Client: The target is an Activator of Hsp90 ATPase homologue 1/2-like C-terminal domain-containing protein: MTPNSESKELVITREIHAPRELVFQVWTEAEHLKHWWGPKGFEISVKHLDFREGGFFHYSMQAPGGSRMWGKFVYQEIKAPEKIVWINCFSDEAGNIVRPPFSDLIPLEIRNKVTMSDNNGTTQITLYSRPINATEEERNFFEGMFDSMKQGFGGTFDQLEQYLSEEKN

The starting minibinder, on which all swaps are made, is: NDEDDKEDFKKVEKLMIKLLEAADDGDKDEVRRLLEEILEILENSDGPFDAMREVIKKFYDKFDNGDFEDVKEAIAYFYFFLFGFN

Modelled complex:
């Protein structure tokens, strides 16, 4: 595979109405992640969480109506309370990378970086997302989905905001 | 424009949820109707939905070929990719 220096990044920025330390904390524990990670209505079960550089998060997600899928983060860089970098993929139950069945062109591995900056008691969270180890066709597919993903990723951040509003109370 | 695109995407999001439920229920007539409705929204949209439209067309083709369980699985993965996978 060619280097990913030529890949464009999806960039999504969101203001979260909670202190940065709390926002960071809810990424670090299975008890938190199972409540907010993913779109509304999915049930998240944590199979494994080792929140450290080189550790991994392995989880299942069950859709409304019963379909069960698996996902995995492999943590690359963690700088508390401001940055988490991971390689994201769909997986099977054993943790092997799988290609999701909706496209032959979806990149198997996505590098995600979130940064968190404090803004007077609220947090600006920014997601940067790009494929790695991807063919040109896979990069083109991912880029063609940028605007759809930008619209859709708001769902997970909505779940985060909702969860944090409950934690402050 | 961006506001029309957001409205079109919100309609698609709601229909995708119904599509997941119809697929799990085995309600093939409703799955067909929902895929057609989603495609109509995406085809009539000026938004940047070409890649999504291609994916939904593949779901419709899989459905027409009788591969219903494969369609059900593919729909669930795509939903999570769009709305939960980051």

Where do they meet?

Consultant: Binder helix 4 lies across a largely hydrophobic target surface including Met69, Phe90 and Phe102. Helices 1 and 3 meet the target's helical stretch around Ser148. All structures and outcomes here are model predictions, untested by experiment. Each design is compared with the reference, the best so far.

Client: How do Pro48→Val and Asn86→Ala affect the bound state?

Consultant: They are predicted to stabilise it, giving a new reference. Val48 keeps proline's contact with target Asp147, while Ala86 loses a backbone hydrogen bond to target Asn88. Binder Phe49 gains target Ser148 and Gln151, perhaps because helix 3 settles differently.

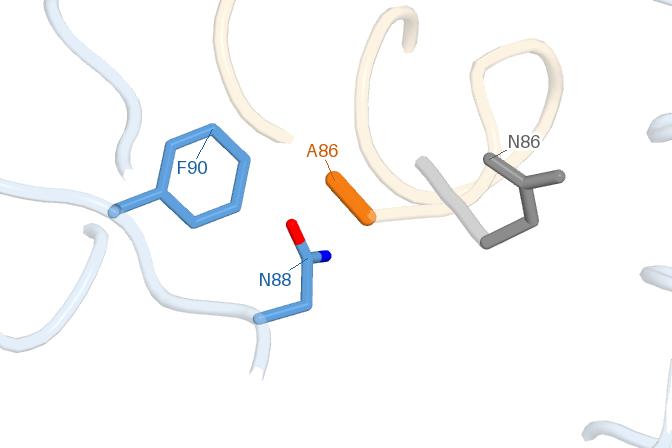
Asn86→Ala near target Asn88 and Phe90, with the old side chain gray, the new orange and target residues blue. These views use one predicted model apiece and draw its polar contacts as dashes; the discussion ignores those that don't recur across predictions.

Client: How would you categorise Asp24→Asn with Phe81→Gly?

Consultant: Strongly affinity-reducing, by prediction. Asn24 still meets target Gly65, but glycine removes a helix 4 ring nestled among target Phe90, Phe102, Ile106, Met145 and Met149, and the pose shifts. That emptied pocket is the likely cause.

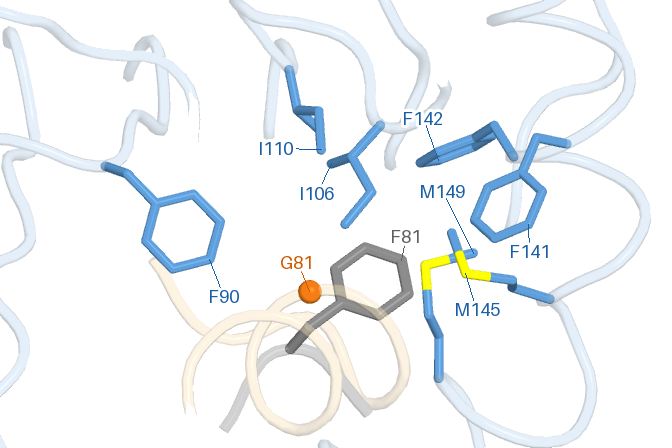
Phe81→Gly amid target Phe90, Ile106, Met145 and Met149.

Client: Are Phe9→Ser, Leu20→Ala and Phe85→Lys favourable together?

Consultant: Unfavourable, in the model. On helix 1, position 9 loses target Ser148, Gln151 and Gly152, and position 20 loses Pro64. In the tail, Lys85 only grazes target Trp37 and Phe153, where the ring rested. Any of these losses could matter.

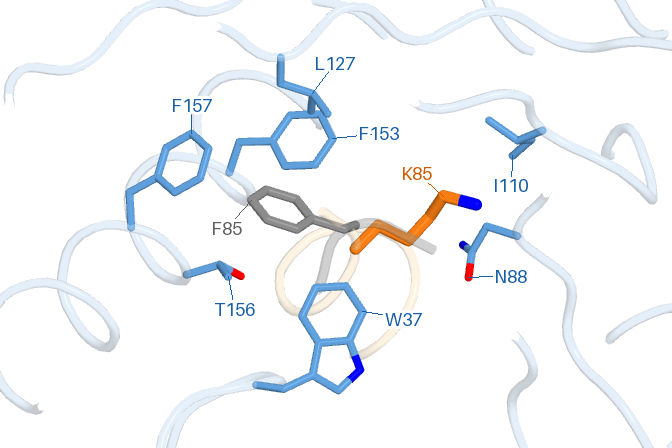
Phe85→Lys near target Trp37, Leu127 and Phe153.

Client: How do Asp24→Arg, Tyr79→Phe and Leu82→Phe alter recognition?

Consultant: Predicted recognition worsens. Each keeps its target partners: Gly65 for position 24, Pro39 and Phe42 for 79, Met145 and Ser148 for 82. Binder Phe83 loses target Gly152, but the contacts offer no clear explanation.

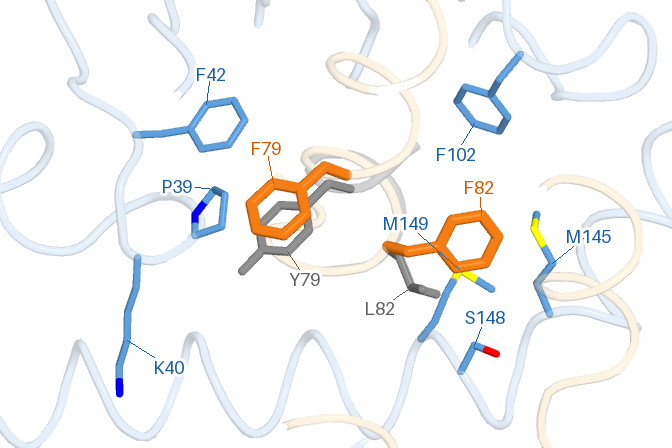
Leu82→Phe and Tyr79→Phe near target Pro39, Phe42, Met145 and Ser148.

Client: What do Asp24→Ser and Phe80→Tyr do to the bound state?

Consultant: It is predicted to be essentially unaltered, so the reference stays. Ser24 still touches target Gly65. Tyr80 keeps most ring contacts and hydrogen-bonds to target Trp37 and Tyr59, possibly just repaying the cost of burying a hydroxyl.

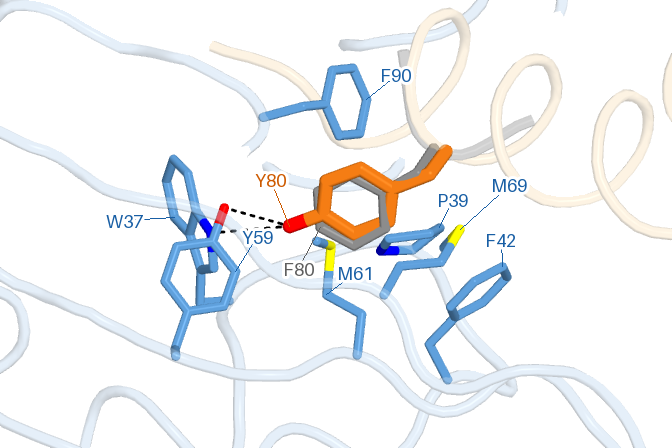
Phe80→Tyr among target Trp37, Tyr59, Met61 and Phe90.

Client: Which affinity category fits Leu20→Met with Glu21→Gln?

Consultant: Affinity-neutral, as computed, and neither is kept. Met20 retains target Pro64 and adds Phe42, while Gln21 now brushes Pro64 and Gly65. These peripheral additions seem to be worth little.

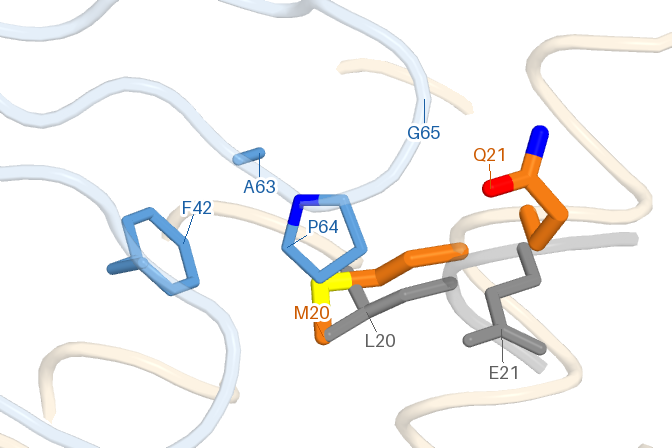
Leu20→Met and Glu21→Gln beside target Phe42, Pro64 and Gly65.

Client: Are Ala51→Val and Phe83→His favourable or unfavourable?

Consultant: Favourable in the predictions, and this becomes the reference. On helix 3, the larger Val51 adds target Phe141 to Gly144 and Met145. His83 preserves the contacts with target Pro39 and Gly152 and the backbone hydrogen bond to Thr156. Fuller packing may help, though neither swap is isolated.

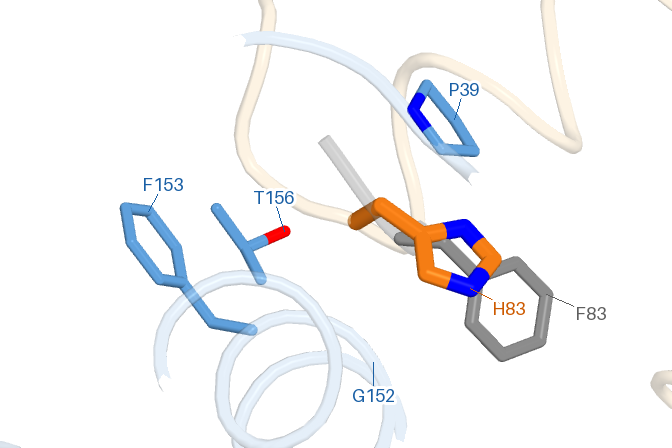
Phe83→His beside target Pro39, Gly152 and Thr156.

Client: Does recognition change with Ala74→Ile and Ala76→Ser?

Consultant: Predicted recognition is about the same, so neither is kept. Ile74 meets target Pro101 and Phe102, as alanine does. Ser76 stays against target Met69 and hydrogen-bonds to Ser67's backbone, but losses elsewhere, including binder Leu20's contact, may offset that.

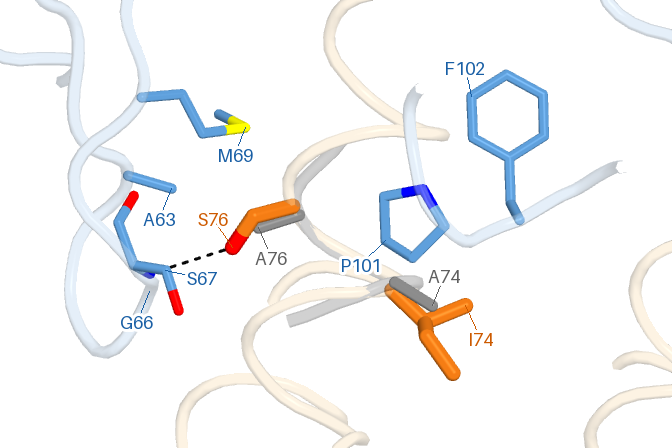
Ala76→Ser and Ala74→Ile near target Ser67, Met69, Pro101 and Phe102.

Client: How does the bound state respond to Phe9→Ala and Ala86→Ile?

Consultant: It is destabilised, in the model. Ile86 adds target Met61, Cys89 and Asn88 to Phe90. Ala9, however, keeps only target Gln151, and binder Phe49 loses target Ser148. Losing the ring plausibly outweighs the tail's gains.

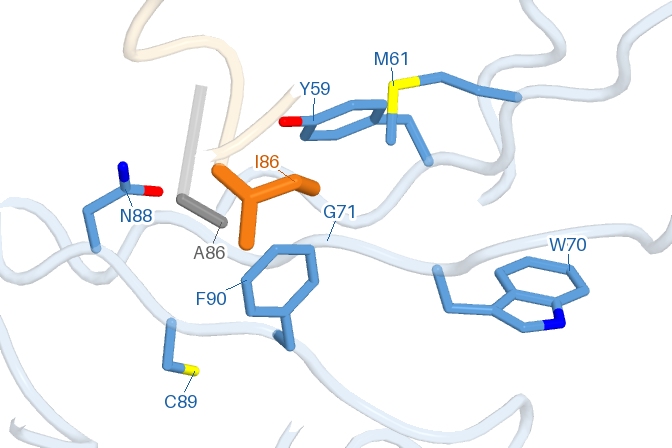
Ala86→Ile near target Met61, Asn88, Cys89 and Phe90.

Client: How would you classify Ile17→Val with Phe85→Pro?

Consultant: Predicted to be affinity-neutral, leaving the reference in place. Val17 gives up a faint touch on target Pro64. Pro85 keeps target Trp37 and gains Phe153, but loses backbone hydrogen bonds to Tyr59 and Asn88. Binder Ala86 now bonds to target Asn88, suggesting an adaptable tail.

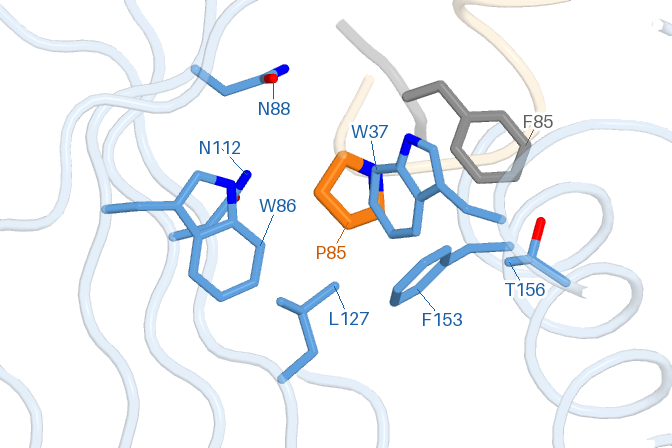
Phe85→Pro near target Trp37, Asn88 and Phe153.

Client: Do Val51→Lys, Glu73→Lys and Gly84→Thr favour binding?

Consultant: They are predicted to, and form the new reference. Lys51 keeps target Phe141, Gly144 and Met145, presumably through its hydrocarbon stem. Lys73 loosens contact with target Pro101, while Thr84 rests against Trp37, which glycine only skims. Binder Leu82 gains a backbone hydrogen bond with target Phe153. No single swap can take the credit.

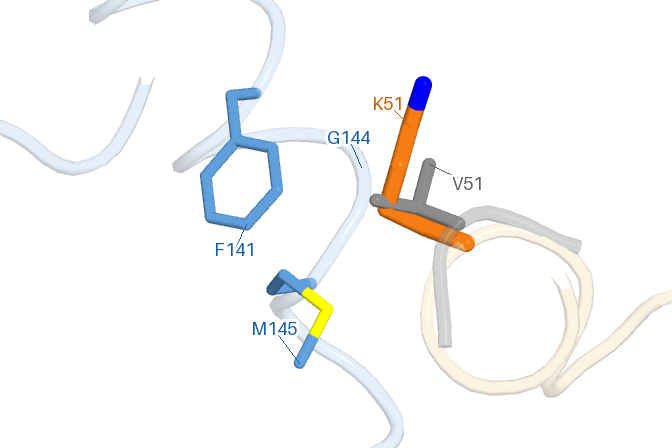
Val51→Lys against target Phe141, Gly144 and Met145.

Client: What happens to recognition with Phe80→Gln and Phe85→Gly?

Consultant: It is essentially unchanged in the predictions; the reference stands. Gln80 keeps target Met61, Met69 and Phe90 but loses Tyr59 and Trp70. Gly85 abandons most of a hydrophobic patch around target Leu127 and Met149. Binder Phe81 gains target Phe141 and Met145, perhaps compensating.

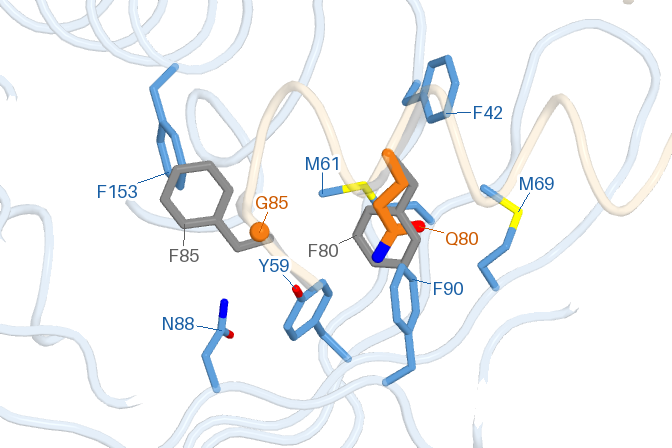
Phe80→Gln and Phe85→Gly near target Met61, Phe90 and Phe153.

Client: And the bound state with Asp5→Ile and Phe80→Gln?

Consultant: Predicted to be much the same, so neither is kept. Ile5 reaches target Gln151, which aspartate does not steadily touch. Gln80 again retains target Met61, Met69 and Phe90, suggesting that a ring is optional here.

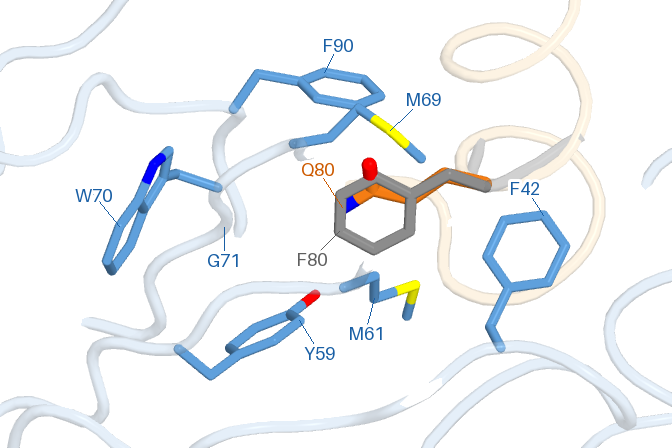
Phe80→Gln among target Tyr59, Met61, Met69 and Phe90.

Client: Which category do Lys6→Met and Phe9→Leu fall into?

Consultant: Affinity-reducing, as modelled. Met6 firms up a slight contact with target Gln151, while Leu9 trades Gly152 for Asp147. Binder Ile17 and Leu20 both lose target Pro64. A flat ring may seat helix 1 better than leucine can.

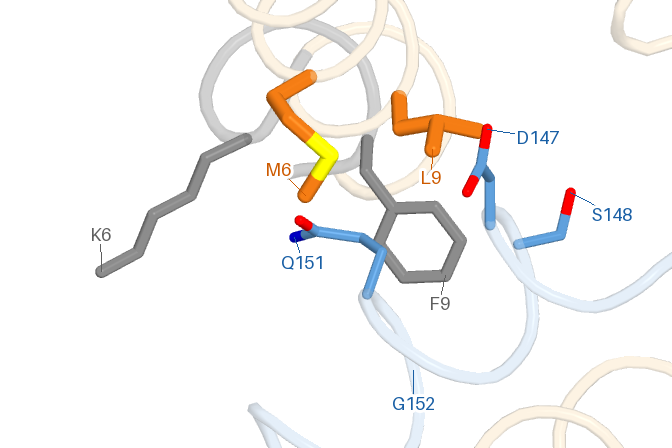
Phe9→Leu and Lys6→Met near target Asp147, Gln151 and Gly152.

Client: Are Met52→Leu, Phe80→Glu and Ala86→Glu favourable?

Consultant: Unfavourable, by prediction. Leu52 keeps target Ser148, but Glu80 holds only Met61 and Phe90, and Glu86 loses Cys89, Phe90 and a backbone hydrogen bond to Tyr59. Since glutamine is tolerated at 80, placing charge against this hydrophobic surface is a plausible cause.

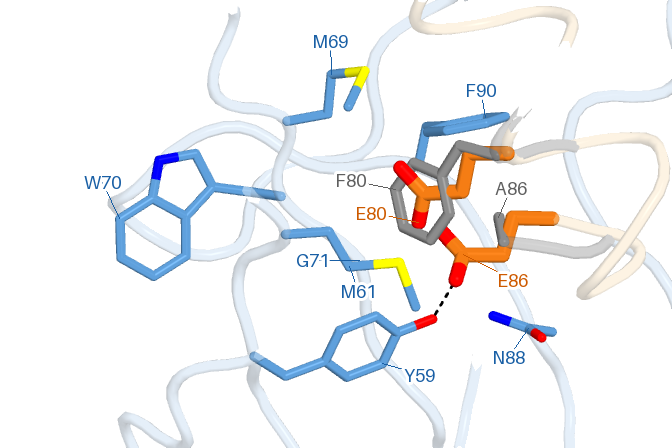
Ala86→Glu and Phe80→Glu near target Tyr59, Met61 and Phe90.

Client: Which design is best overall?

Consultant: The last reference, with Val48, Lys51, Lys73, His83, Thr84 and Ala86. It is predicted to bind far better than the start, with a confidently modelled interface: NDEDDKEDFKKVEKLMIKLLEAADDGDKDEVRRLLEEILEILENSDGVFDKMREVIKKFYDKFDNGDFEDVKKAIAYFYFFLHTFA

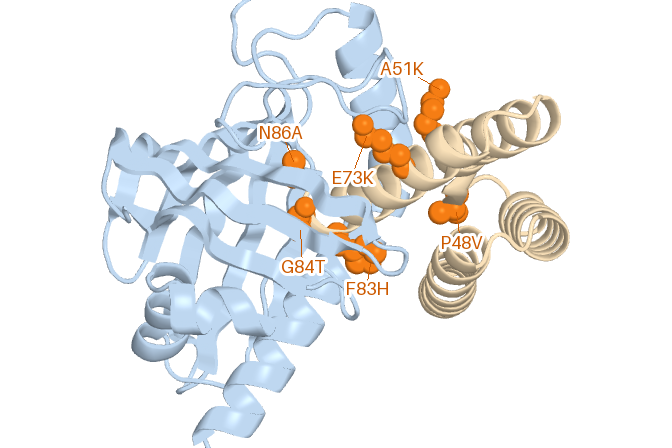
The final complex, target pale blue and binder pale orange, with side chains that differ from the start as orange spheres.

Client: What does this target want from a binder?

Consultant: The predictions favour a hydrophobic helix 4, with Phe81 in the target's pocket by Phe90 and Ile106. Binder Tyr77 and Phe78 lie against target Phe102, though neither is varied. They also favour Phe9 against target Ser148 to Gly152: every design replacing it fares worse, albeit always with other swaps.

Valine or lysine at binder position 51 reaches target Phe141, and Val48, His83, Thr84 and Ala86 all appear in improved combinations. Position 80 accepts an aromatic ring or glutamine, and 85 tolerates proline or glycine. The predictions argue against shrinking Phe9 or Phe81 and against glutamates at 80 and 86 together, and extra hydrogen bonds alone promise no gain.